Interviewer: The target is a bacterial acylphosphatase.

Target sequence: MDREVEEKPVRAHVVAQGRVQGVGFRVFLQSQAIRHGLSGWVRNLPDGRIETEVQGTAVLVDAFIQAVKRGPSLARVQDIEVEWIDPGSQGSSDFIIFTGSG

Starting minibinder sequence: MSKEEVEAIKEELIQLVKDLRKEGKDKKLEKAVLEFIKENLKFPKFMIPKSPAAEKAFEKEAKEFKKALLKLYKEELKK

Co-folded model of the target and the binder:
Amino acid sequence: MDREVEEKPVRAHVVAQGRVQGVGFRVFLQSQAIRHGLSGWVRNLPDGRIETEVQGTAVLVDAFIQAVKRGPSLARVQDIEVEWIDPGSQGSSDFIIFTGSG
Amino acid sequence: MSKEEVEAIKEELIQLVKDLRKEGKDKKLEKAVLEFIKENLKFPKFMIPKSPAAEKAFEKEAKEFKKALLKLYKEELKK
């Protein structure tokens, strides 16, 4: 399609429900993001869900979403919600873990 | 390992212990904690340095963190 911009990023906002806290999910997702060169963040929500935003190429963001569906070995993911949103500024390549359940 | 990773692992361990005690699953607690520690100290191969000195330093750090997590678990049990 376009010959000049092959890496136009996409960004997804994902919320996962189930046995998803107390199972190492945040570290698992950061490892996935580092593996694929993705940026974003992850946090535990006060209601027991996990929330993450991830940005990168469409193929690699999709792979990350599949990893959320599977979760780390102790997790039992019951459902996820995915919302595609506008990519953020391209300054940071980090994937940040937010701590504190508040 | 970053400060944020360390803090997240500690928080999740405490949450695991609290959740299992609240559910009346104290008999499963030690096994779950050991499995949690094993899974959260396992890193992808591409993140582990390829030199013998770096591998030794990583293994030492992992052993010390495992000890800290087990201590945290035992302290949580006293509550």

Designer: All structures and effects on binding here are computed, not measured.

Interviewer: What does E4A/E39D do to the binder?

Designer: It comes out level with the start in the prediction and is not kept. In the binder's first helix, A4 only grazes target I97 and T99, as the glutamate does. In the second helix, D39 turns a marginal contact with target S73 into a hydrogen bond, and elsewhere binder Q15 engages target Q21, all without a net gain.

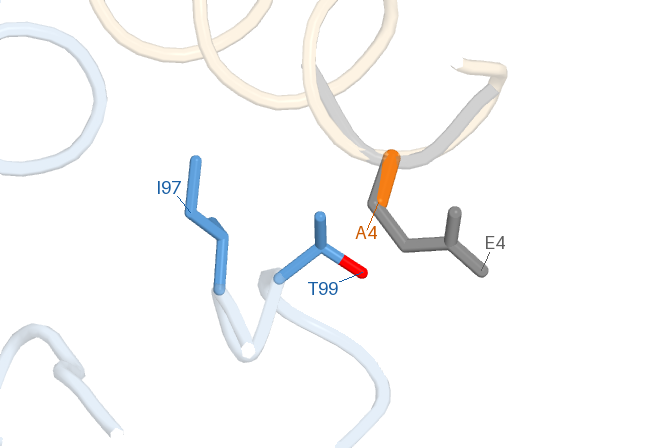
Binder mutation E4A is shown with the old side chain in gray, the new one in orange, and target I97 and T99 in blue. Throughout, dashed lines are the polar contacts of just the one model drawn; the discussion ignores those that don't recur across predictions.

Interviewer: And E12D, in the first helix?

Designer: It is predicted to stabilize the complex greatly and becomes the best design so far. Both acids form a salt bridge with target R26 and hydrogen bonds to the backbone of target G22 and G24. Aspartate gives up a backbone bond to target V23 and some packing, so the contacts alone don't explain the gain. Being one carbon shorter, it may hold its carboxylate against this loop with less strain.

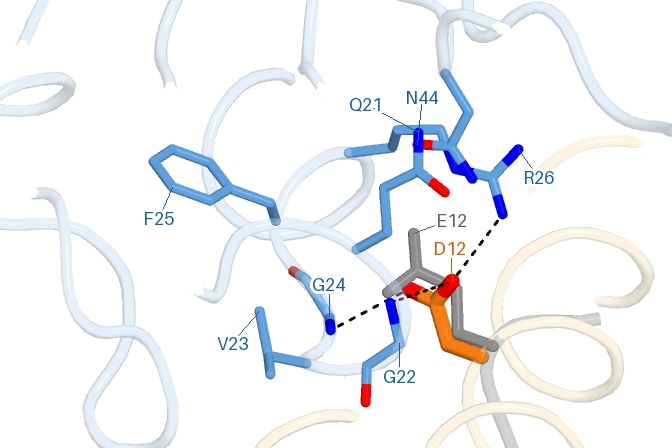
Binder mutation E12D is shown with target Q21 through R26 and N44.

Interviewer: How does F36P/E39D fare in the second helix?

Designer: It comes out far behind in the prediction and is dropped. Beforehand, binder F36 rests against target V23 and L74, and binder E39 hydrogen-bonds to target S73. The mutant cannot be placed reliably on the target. Proline is the likelier cause, since it removes an aromatic ring and disrupts helices, while E39D is tolerated alongside E4A.

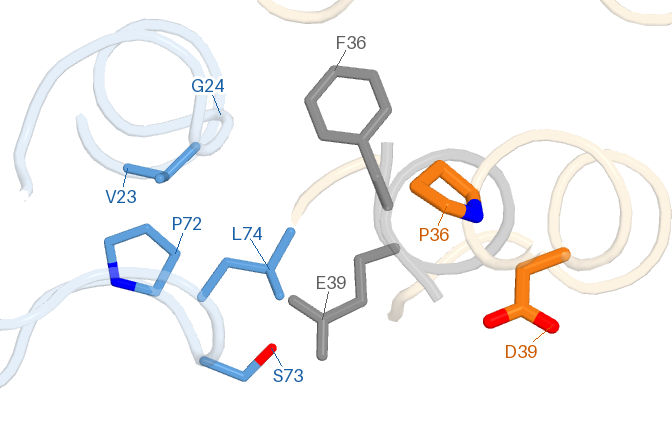
Binder mutations F36P/E39D are shown with target V23, G24, P72, S73 and L74.

Interviewer: What about E5V, early in the first helix?

Designer: The modelled interaction gets stronger, so E5V joins E12D. The glutamate lies against target Q30, whereas valine lightly touches target V27, Q30 and I97. Binder E39 also gains a hydrogen bond to the backbone of target S73. An uncharged side chain may suit this partly nonpolar patch better.

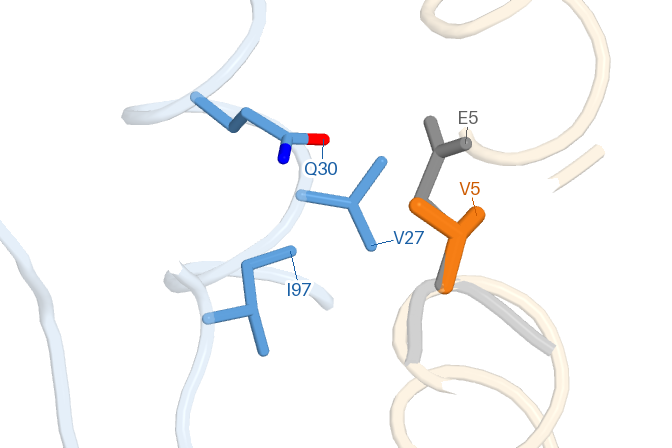
Binder mutation E5V is shown with target V27, Q30 and I97.

Interviewer: Further along that helix, what does E11Y do?

Designer: The prediction hardly moves, and E11 stays. The glutamate pairs with target R26, leans on target T99 and hydrogen-bonds to the backbone of target G100. Tyrosine trades these for contact with target G102. Perhaps the salt bridge is dispensable because binder D12 also pairs with that arginine.

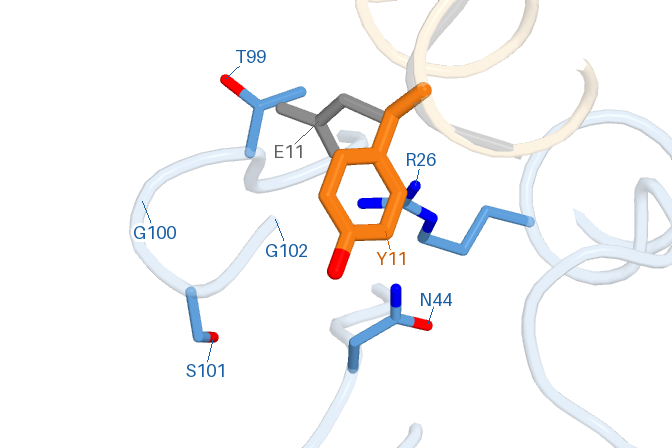
Binder mutation E11Y is shown with target R26, N44 and T99 through G102.

Interviewer: And E23V, at the end of that helix?

Designer: It is predicted to destabilize the complex, so E23 stays. Valine loses the glutamate's salt bridge to target R19 and finds no lasting partner. Binder E39 also loses its hydrogen bonds to target S73. These losses apparently outweigh any relief from binder K25 no longer sitting near the similarly charged target R19.

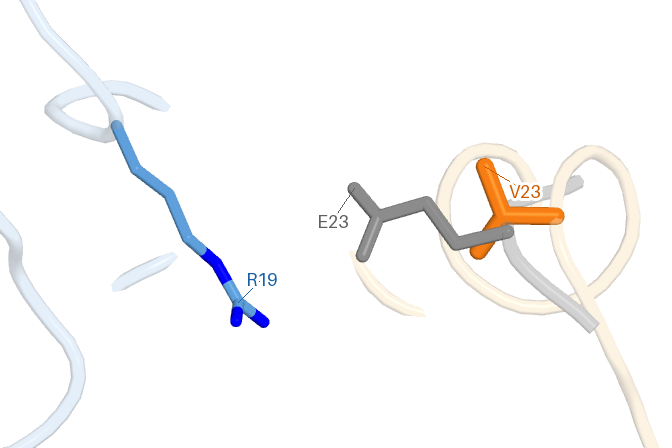
Binder mutation E23V is shown with target R19.

Interviewer: What happens with E4H?

Designer: The modelled interaction is essentially unchanged, and the mutant is set aside. Like glutamate, histidine only skims target I97 and T99, which suggests this position lies at the rim of the interface.

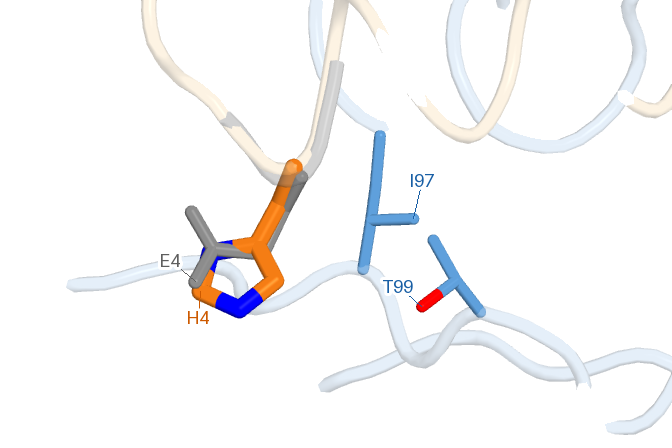
Binder mutation E4H is shown with target I97 and T99.

Interviewer: How about F43S, in the second helix?

Designer: It ties with the best design so far in the prediction, and F43 stays. The ring sits against target V27, F28 and S31, while serine makes no consistent contact. Binder E39 also loses its bond to the backbone of target S73. The contacts don't explain why this costs so little.

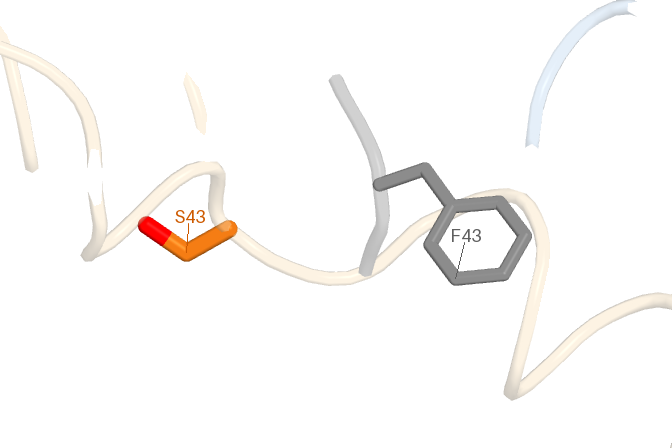
Binder mutation F43S is shown with the old binder laid onto the new pose and no target residue close enough to draw.

Interviewer: And its neighbors, P44A/F46A?

Designer: That mutant comes out ahead in the prediction, and both alanines are carried forward. Binder P44 contacts target V27, which A44 only brushes, and binder F46 contacts target R35, while A46 has no regular partner. The gain therefore seems indirect. Alanine favors helices and may help this stretch settle, but neither mutation can be credited separately.

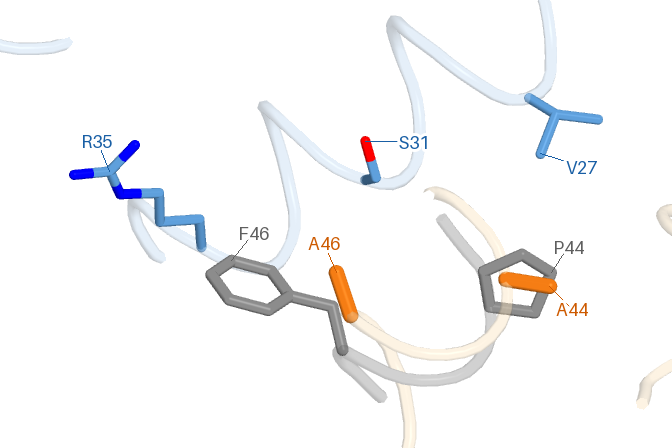
Binder mutations P44A/F46A are shown with target V27, S31 and R35.

Interviewer: Back at position 5, what does V5L do?

Designer: Predicted binding stays about the same, so valine remains. Both side chains nestle against target V27, consistent with a site that accepts a nonpolar residue without rewarding extra length.

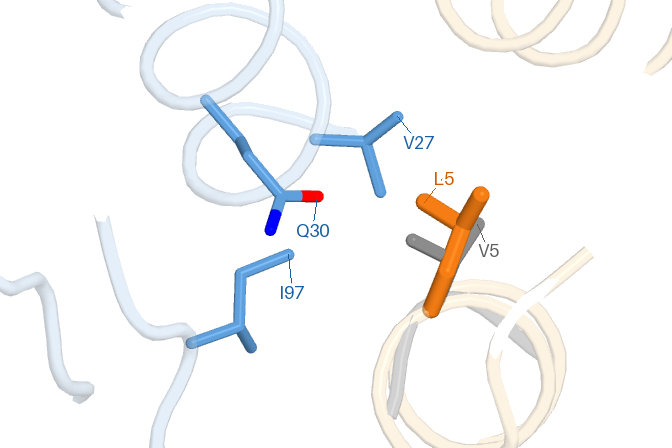
Binder mutation V5L is shown with target V27, Q30 and I97.

Interviewer: What about L16M/N40S, with one mutation in each helix?

Designer: The pair is neutral in the prediction and is not kept. Binder L16 grazes target G22 and L74, and methionine settles more closely on the glycine. Binder N40 skims target V23, G24 and V27, and serine retains only the last. Elsewhere, binder Q15 engages target Q21 while binder I9 leaves target V27, so gains and losses may cancel.

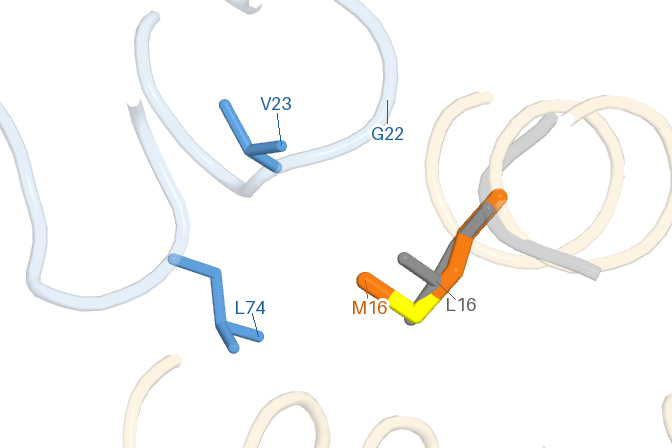
Binder mutation L16M is shown with target G22, V23 and L74.

Interviewer: How does E4Y compare?

Designer: It makes no appreciable difference to the modelled interaction, and E4 stays. Even a large aromatic ring makes only the same glancing contact with target I97 and T99.

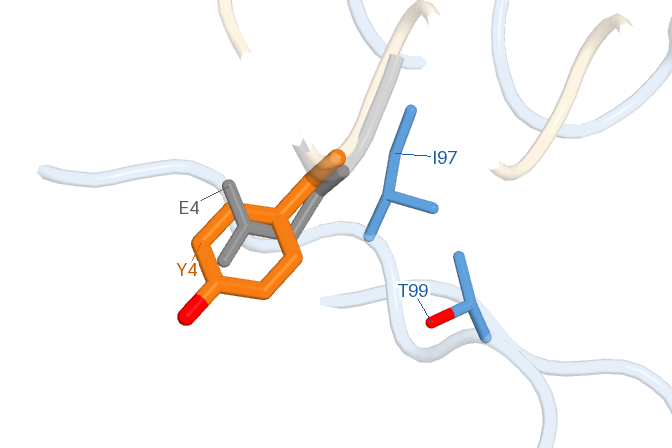
Binder mutation E4Y is shown with target I97 and T99.

Interviewer: And I9H, in the first helix?

Designer: The modelled interaction gets weaker, so isoleucine is retained. Both residues contact target V27, but the polar histidine ring is probably a poorer match for valine. Binder E35 also loses its hydrogen bond to target S73.

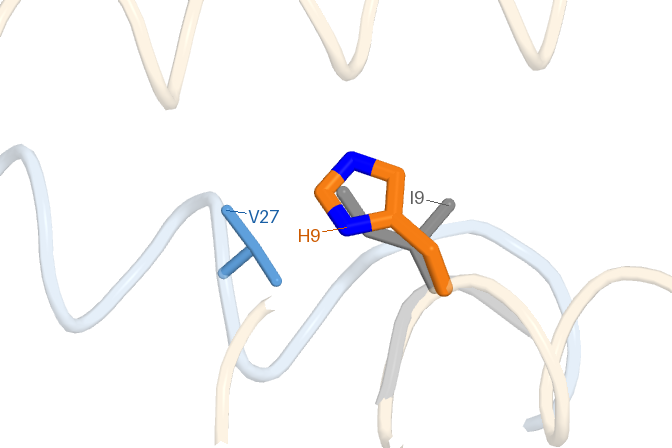
Binder mutation I9H is shown with target V27.

Interviewer: What does L20F/F43P do?

Designer: It falls behind in the prediction and is dropped. At position 20 in the first helix, either residue scarcely reaches target R19. Binder F43 covers target V27, F28 and P72, whereas proline meets target V27 and S31. Binder V5 also loses its packing against target V27, and binder E39 its bonds to target S73. Since F43S is tolerated, helix distortion by proline seems a likelier cause than loss of the ring, though L20F may contribute.

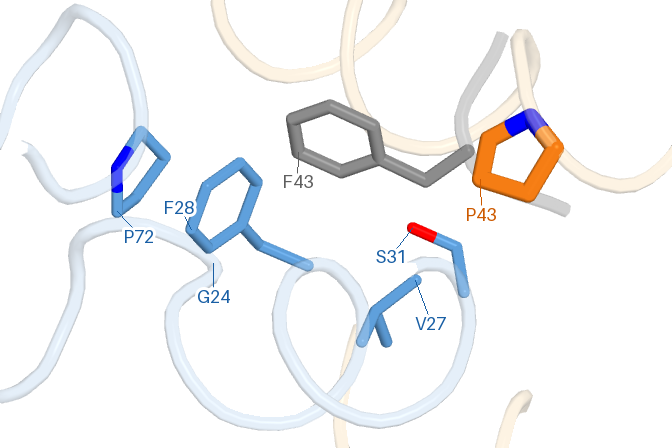
Binder mutation F43P is shown with target G24, V27, F28, S31 and P72.

Interviewer: How about I9F/M47L?

Designer: This pair is predicted to destabilize the complex, and neither mutation is kept. In the second helix, L47 preserves methionine's contacts with target Q30, S31 and I34. Binder F9, however, loses isoleucine's hold on target V27. Together with I9H, that suggests rings fit poorly at position 9, although I9F is not tested alone.

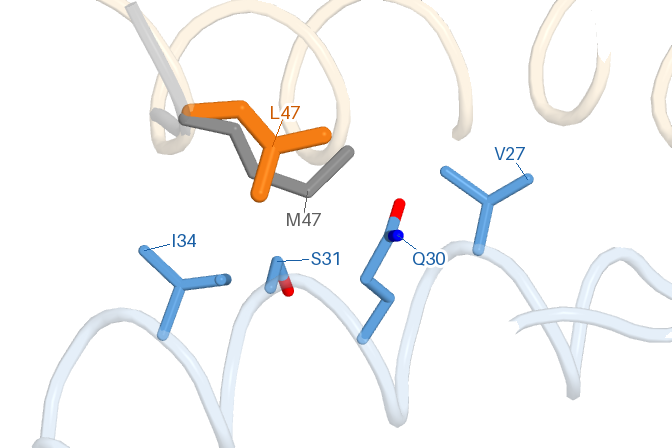
Binder mutation M47L is shown with target V27, Q30, S31 and I34.

Interviewer: And E35S, in the second helix?

Designer: The prediction is about even, so E35 stays. Glutamate hydrogen-bonds to target S73 and lies against target L74, while serine just brushes the former. Binder D12 also loses its bond to the backbone of target G22. These particular contacts appear to be expendable.

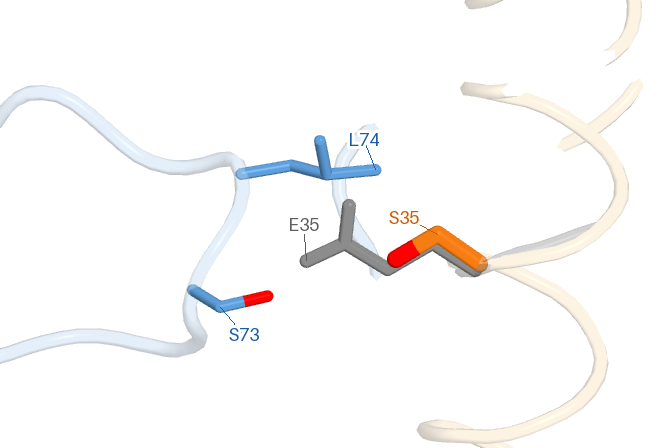
Binder mutation E35S is shown with target S73 and L74.

Interviewer: What happens with E4D?

Designer: The modelled interaction holds steady, and the mutation is not adopted. The shorter acid keeps the same charge and the same faint contact with target I97 and T99.

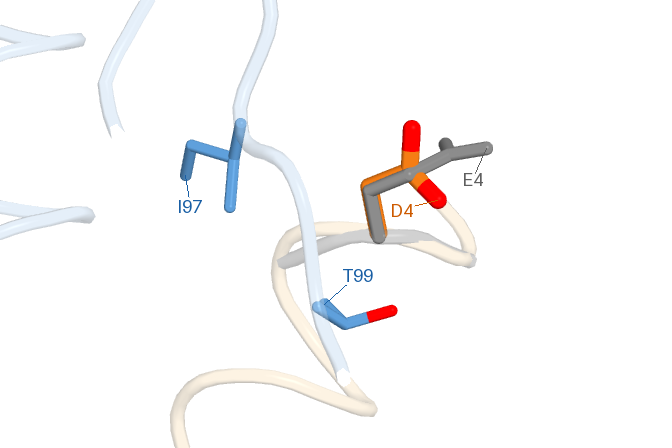
Binder mutation E4D is shown with target I97 and T99.

Interviewer: Which design is best overall?

Designer: The one carrying E5V/E12D/P44A/F46A, which comes out far ahead of the start in the prediction and has a confidently modelled interface.

Final sequence: MSKEVVEAIKEDLIQLVKDLRKEGKDKKLEKAVLEFIKENLKFAKAMIPKSPAAEKAFEKEAKEFKKALLKLYKEELKK

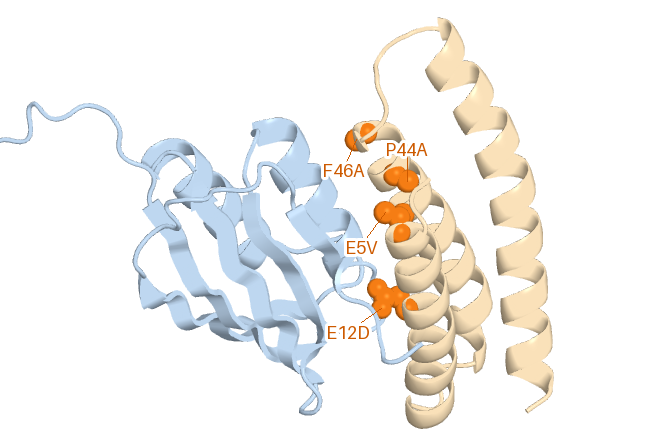
The final complex is shown with the target in pale blue, the binder in pale orange and side chains that differ from the start as orange spheres.

Interviewer: What does this target want from a binder?

Designer: Above all, the predictions favor aspartate at binder position 12, facing the target's G22 to G24 backbone and R26. They also favor glutamate at binder 23 opposite target R19, and aliphatic residues against target V27: valine or leucine at binder 5 and isoleucine at 9.

In the second helix, the favored design keeps F36 against target V23 and L74, an acid at binder 39 for target S73, and binder M47 beside target I34, although none is tested singly. Alanines at binder 44 and 46 are favored as a pair.

Binder position 4 is indifferent to the substitutions tried, and E11Y, E35S and F43S shed contacts at little predicted cost. The predictions argue against losing the acid at 23, putting a ring at 9 and, probably, introducing proline into the second helix.